Biochemist: The target is a PBS-linker domain-containing protein from Nitrospira, with this sequence: MLGISAPCFSEVEAAKEWAPQEVTAILAQSYGQLLMRPMGMEPSSLQKNEADQQRYMVQSGYALQLAKGEKSVKQIVEAIALSSEFNAKWITPHMGTAQTGSAPGVPPVAAPEKAIDSLYCALLGRRVDSVSLASARKDLVSSGFERVIRDVIDGKEYRDRFGDAKVPQVSSEKQAAVGCPQVAL

The starting minibinder is: MTEKEKDELIKEIKKKKGSKASSADLTVVFILLQFLKDIKKNKKLFDITAKELKKYLPDKVVDKKLKELTQ

Predicted starting complex, target first:
């Protein structure tokens, strides 16, 4: 008798349709964990601030997608992690700066190791290891940070810890204990 | 939301969507109504959200709820 286990992909279905309280909890956790701010906006900001209005519209879209089962939690996390707001918070401040003042025509030198480290801290709650760093540097050069982000979220560690239905949840104490960069408040 | 209010919304969703109505539609309507309460003082966002709600409920029902929210 062949020892064939039932394949985990024998039934591929649309994402779960979340109830309203679950949608709110998922988004509150995602925004808090990934963007270090609450979901939602103050009413005065929604009246006057076009950037906050756009953020609210994007958030509202995620809420509808979760309710309708059009996107999984993992897909919403990925969308937030690929956003300019996530980039500005976790990647750009920690990029190794190019050597400025180089002669004209000499390309600046990028030192992305801190940005990759910050990304691992944001998504996995740990500093990047040397093997993963080497791979991420290669992918960054060939394909940019979008590829590195997708590789983390689609990777085994992310899948084992969070699957398709959980928001990354990493305590501030654990991040600090392993030396993760702090984001300015 | 009471059970009676939920039943009434289900009826109105079925009037608008017919056989295409699904259980997720009630969840979407509830979420959109909460959004409208949050943004009622921003006309642009309110109108956009109200237009989305009209995909799920008859126009007269939406207009009545919008009037109730803005009183």
């Amino acid at each position: 008798m062949l020892g064939i286990s039932a394949p985990c992909f024998s039934e591929v279905e649309a994402a779960k349709e979340w109830a309203p309280q679950e949608v709110t909890a998922i988004l509150a956790q995602s925004y808090g964990q990934l963007l270090m701010r609450p979901m939602g906006m103050e009413p005065s900001s929604l009246q006057k601030n076009e950037a906050d209005q756009q953020r609210y519209m994007v958030q509202s879209g995620y809420a509808l997608q979760l309710a309708k089962g059009e996107k999984s939690v993992k897909q919403i996390v990925e969308a937030i992690a690929l956003s300019s707001e996530f980039n500005a918070k976790w990647i750009t401040p920690h990029m190794g700066t190019a050597q400025t003042g180089s002669a004209p025509g000499v390309p600046p030198v990028a030192a992305p190791e801190k940005a990759i480290d910050s990304l691992y801290c944001a998504l996995l709650g740990r500093r990047v290891d040397s093997v993963s760093l080497a791979s991420a540097r290669k992918d960054l050069v060939s394909s940019g940070f979008e590829r590195v982000i997708r590789d983390v979220i689609d990777g085994k560690e992310y899948r084992d810890r969070f699957g398709d239905a959980k928001v990354p949840q990493v305590s501030s104490e654990k991040q600090a204990a392993v030396g993760c960069p702090q984001v300015a408040l | 939301m009471t059970e009676k209010e939920k039943d009434e919304l289900i009826k109105e969703i079925k009037k608008k969507k017919g056989s295409k109505a699904s259980s997720a539609d009630l969840t979407v309507v509830f979420i959109l109504l909460q959004f409208l309460k949050d943004i009622k003082k921003n006309k642009k966002l309110f109108d956009i959200t109200a237009k989305e709600l009209k995909k799920y409920l008859p126009d007269k029902v939406v207009d009545k709820k919008l009037k109730e929210l803005t009183q």

Structural biologist: All the structures and effects we discuss are computed, so they are plausible predictions that no measurement has verified.

Biochemist: What do S23->A in the binder's second helix and K41->S in the following loop do?

Structural biologist: They are expected to enhance affinity greatly. The starting design has no reliable placement on the target, whereas this one docks. A23 makes no lasting contact and S41 only grazes target P43 and Q47, so their contacts don't explain the gain. Both carry forward in the current lead.

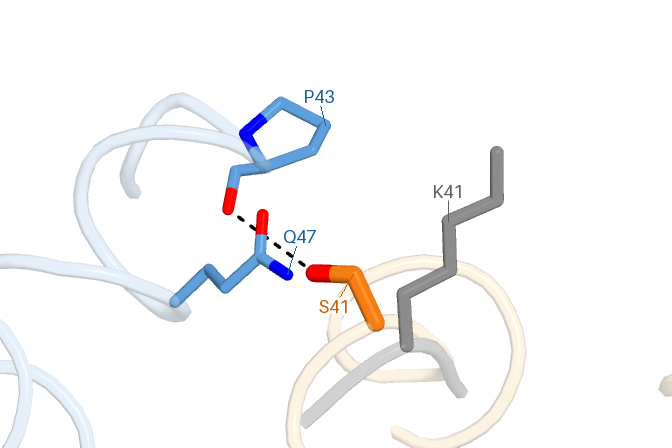
K41->S beside target P43 and Q47, with the old side chain gray, the new one orange and target residues blue. Dashes in these pictures mark polar contacts in a single prediction; a bond that most other predictions lack is treated as absent in the text.

Biochemist: What about F35->I with I39->F, both in the second helix?

Structural biologist: That design is predicted to bind far worse. In the current lead, F35 rests against target S60 and I39 against target Y56; after the swap, no convincing pose remains. Both positions stay hydrophobic, so shape probably matters, though either mutation could be responsible.

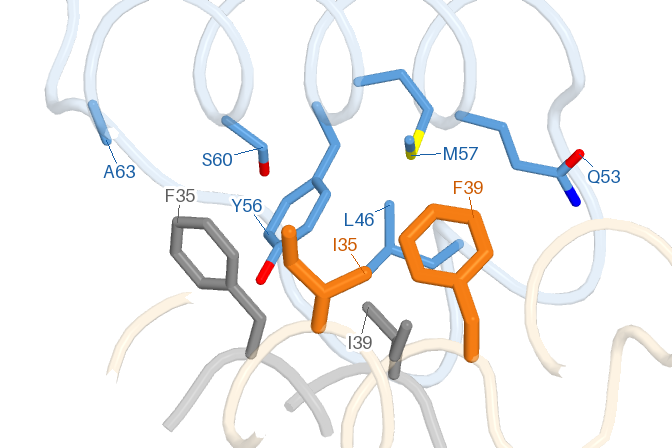
F35->I and I39->F with target L46, Q53, Y56, M57, S60 and A63.

Biochemist: And F30->Y with F35->Y, along the same helix?

Structural biologist: The pair is computed to be strongly unfavorable. Y30 keeps the contact with target P20, and Y35 adds target Y56 to S60, but the hydrogen bond from the binder's own Y56 to target K68 disappears. Partly burying a hydroxyl without a partner could be costly at either site.

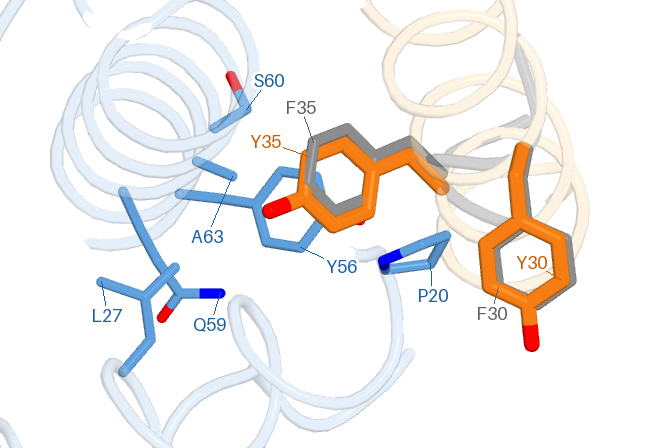
F30->Y and F35->Y with target P20, L27, Y56, Q59, S60 and A63.

Biochemist: How do the loop mutations S41->N and N42->H fare?

Structural biologist: A large reduction in affinity is expected. N42 had hydrogen-bonded to the backbone of target L46, with S41 lightly touching target P43 and Q47, and now the binder has no dependable position. Histidine may not reproduce asparagine's bonding geometry, but N41 could also contribute.

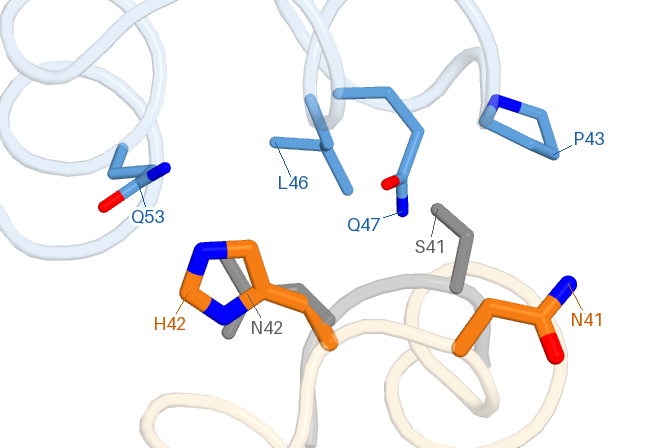
S41->N and N42->H near target P43, L46, Q47 and Q53.

Biochemist: What happens with F35->L and, in the third helix, T49->S?

Structural biologist: This step is predicted to bind worse. L35 reaches target Y56 and M57 as well as S60, and S49 brushes target M57, where threonine had no stable contact. The binder also shifts. Its V28 and I39 gain packing on target L64 and Q53, and S41 bonds to the target L46 backbone, but T27, F30 and I31 lose target A19, P20 and V23, respectively. Those losses seem to outweigh the gains.

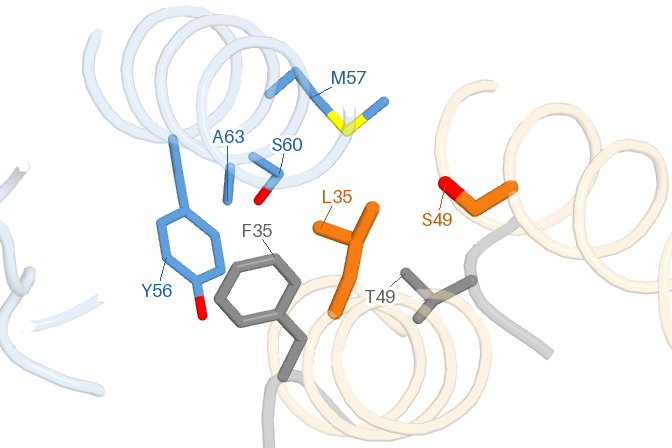
F35->L and T49->S with target Y56, M57, S60 and A63.

Biochemist: What does L32->Y do, midway along the second helix?

Structural biologist: It is computed to be highly unfavorable. Leucine nestles against target L64, a good match of aliphatic side chains, and with tyrosine no reliable pose emerges. The larger, more polar ring probably cannot fit there.

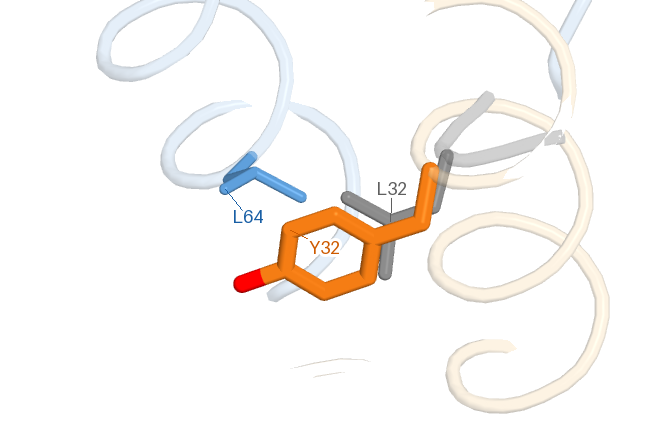
L32->Y beside target L64.

Biochemist: And A24->V in the second helix, with the binder's Y56->E in the third?

Structural biologist: Together they are expected to reduce affinity sharply. A24 had sat against target E17, and binder Y56 had hydrogen-bonded to target K68; the variant has no settled placement. Valine may crowd the site, or glutamate may fail to replace tyrosine despite a charge that suits lysine.

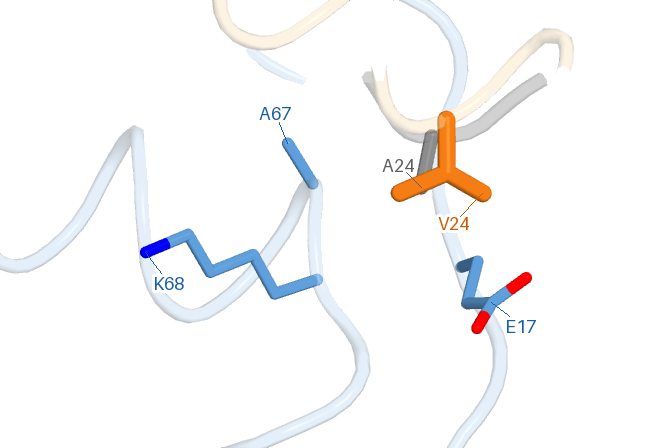
A24->V near target E17, A67 and K68.

Biochemist: What about F30->R alone?

Structural biologist: Much worse binding is predicted. Phenylalanine lies against target P20, and with arginine the docking becomes uncertain. Proline rings pair well with aromatic faces, which a flexible, charged side chain likely cannot replace.

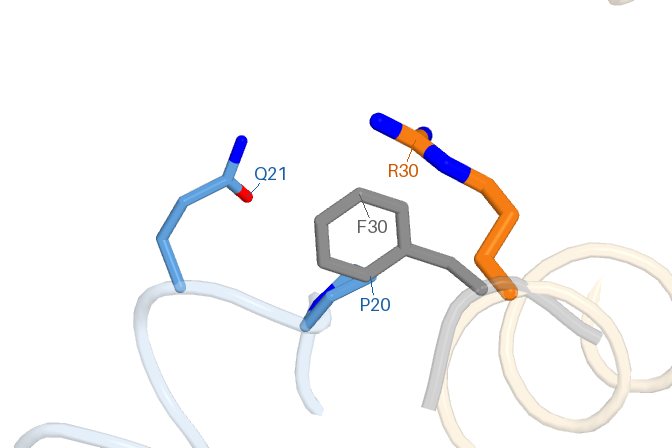
F30->R beside target P20 and Q21.

Biochemist: How does the step with A23->S and I39->V turn out?

Structural biologist: It is computed to be favorable, and both mutations enter the current lead. The restored serine lightly touches target E17, where alanine made no lasting contact, and V39 still packs against target Y56 with one carbon fewer. Either could help. Evidently A23 isn't required for docking in this background.

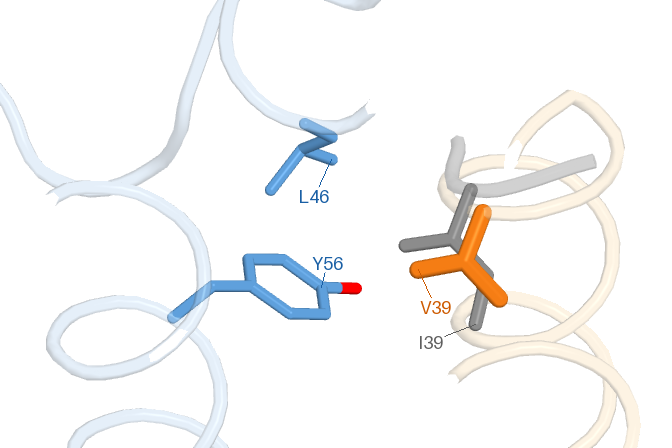
I39->V with target L46 and Y56.

Biochemist: What does F35->M do to that design?

Structural biologist: It is expected to enhance affinity, so M35 joins the current lead. Phenylalanine was contacting target S60 and L64, whereas methionine lies across Y56, M57 and S60. Binder S23 also gains a hydrogen bond to target E17. A flexible, unbranched, nonpolar chain probably follows this helix surface better than a rigid ring.

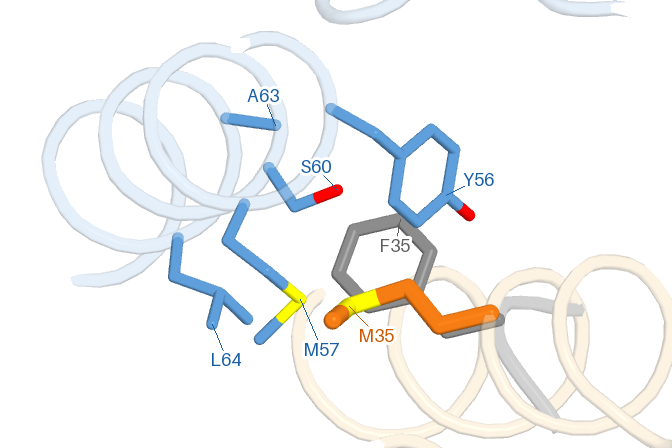
F35->M with target Y56, M57, S60, A63 and L64.

Biochemist: And S23->R together with M35->T?

Structural biologist: That combination is predicted to bind far worse. Arginine only skims target E17, losing serine's hydrogen bond despite the complementary charge. Threonine hydrogen-bonds to target S60 but gives up methionine's broad packing. Either loss could account for the drop.

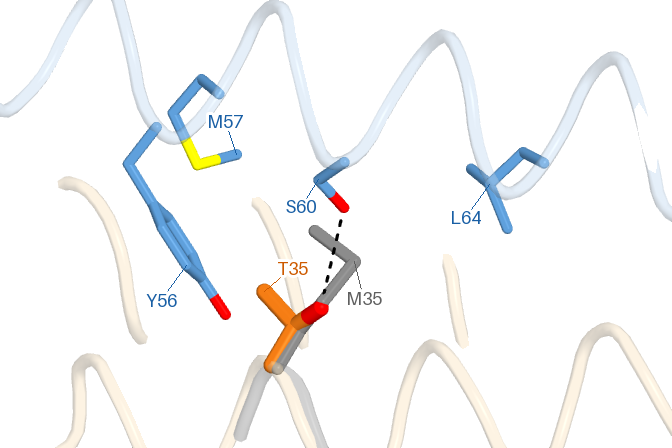
M35->T with target Y56, M57, S60 and L64.

Biochemist: What about M35->Y by itself?

Structural biologist: Affinity is expected to fall steeply. Tyrosine keeps target Y56 and S60 but loses M57. Binder S23 also loses its bond to target E17, and D38 its packing on target Y56. The bulky ring may unseat the helix, which would fit the earlier step containing Y35.

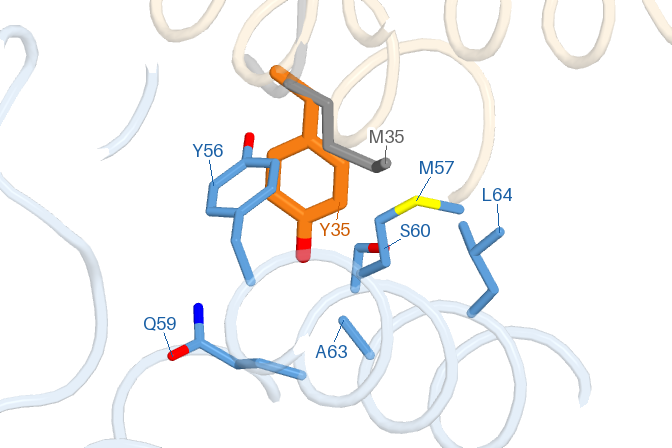
M35->Y with target Y56, M57, Q59, S60, A63 and L64.

Biochemist: How do I31->L in the second helix and K60->E in the fourth compare?

Structural biologist: Predicted binding is essentially unchanged, so the current lead stays. L31 keeps isoleucine's contacts with target A63 and L64 and adds V23, while binder M35 loses target M57, perhaps an even trade. Neither lysine nor glutamate at binder position 60 steadily engages the target.

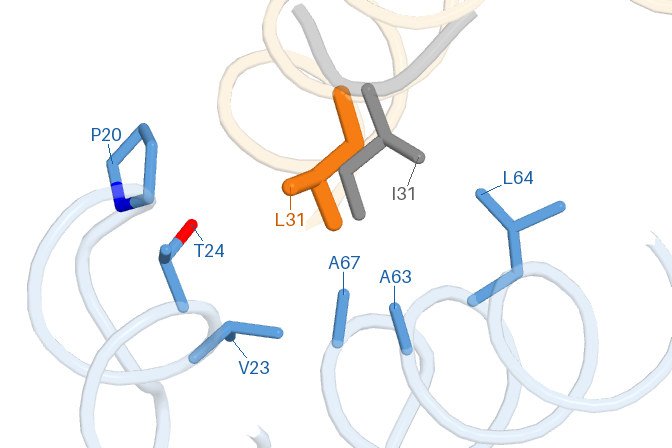
I31->L with target P20, V23, T24, A63, L64 and A67.

Biochemist: What about A24->H and V28->D, a helical turn apart?

Structural biologist: They are computed to be very unfavorable. A24 had just touched target E17 and A67, and V28 had packed against target A67 and K68; now no trustworthy pose is found. Histidine may be too large, or aspartate may put charge where nonpolar packing is needed, even beside a lysine.

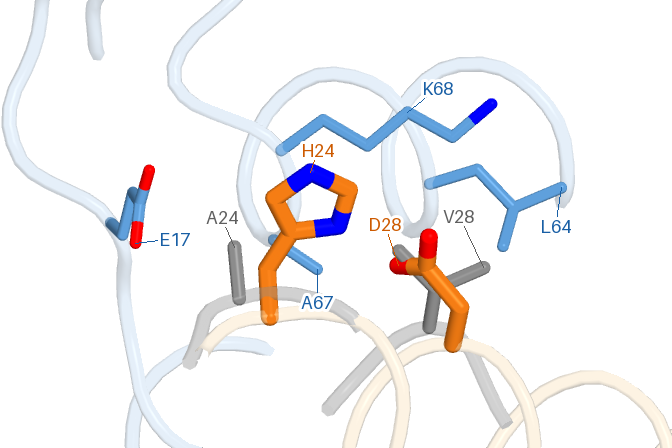
A24->H and V28->D with target E17, L64, A67 and K68.

Biochemist: And N42->F in the loop?

Structural biologist: It is expected to reduce affinity greatly. The ring packs against target L46, Q47 and Q53, and binder M35 gains target L64, but asparagine's hydrogen bond to the L46 backbone is gone. That polar anchor appears to matter more than extra packing, consistent with the step containing H42.

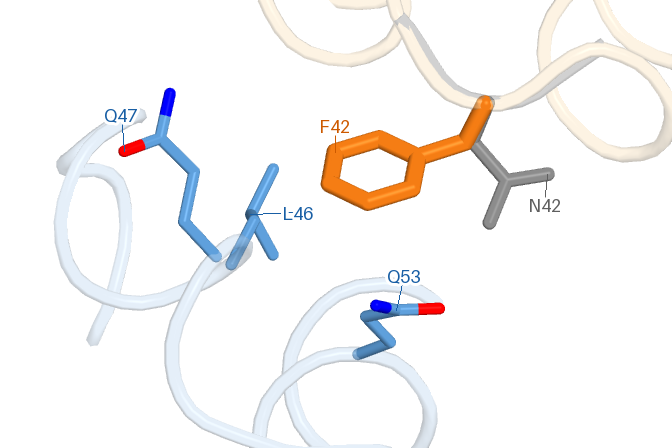
N42->F with target L46, Q47 and Q53, the old binder overlaid on the new pose.

Biochemist: Which design is best overall?

Structural biologist: The one carrying F35->M, I39->V and K41->S, which has a confidently modelled interface and is predicted to bind far better than the start. Its sequence is: MTEKEKDELIKEIKKKKGSKASSADLTVVFILLQMLKDVKSNKKLFDITAKELKKYLPDKVVDKKLKELTQ

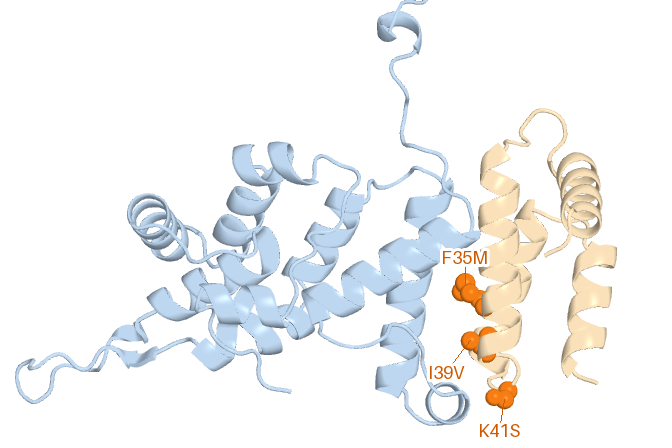
The whole final complex, with the target pale blue, the binder pale orange and side chains that differ from the start as orange spheres.

Biochemist: So what does this target want from a binder?

Structural biologist: The predictions favor a helix with a mostly nonpolar face. Flexible M35 covers target Y56, M57 and S60, with compact V39 also on Y56. Aliphatic I31 and L32 meet target L64, and leucine seems tolerable at 31. V28 lies against target A67 and K68, aromatic F30 against target P20, and L45 against target Q53 and M57.

Polar anchors surround that face. Binder S23 bonds to target E17, T27 to the target W18 backbone, D38 to target Y56 and N42 to the target L46 backbone, while E52 forms a salt bridge with target K68. Of these, only N42 is probed alone.

The clearest things to avoid are tyrosine at binder positions 32 and 35, arginine at 30 and phenylalanine at 42. Paired mutations suggest, less firmly, keeping 24 and 41 small, 28 nonpolar and 39 compact. Extra contacts are not favored when they cost a backbone hydrogen bond or pull the helix from its other partners.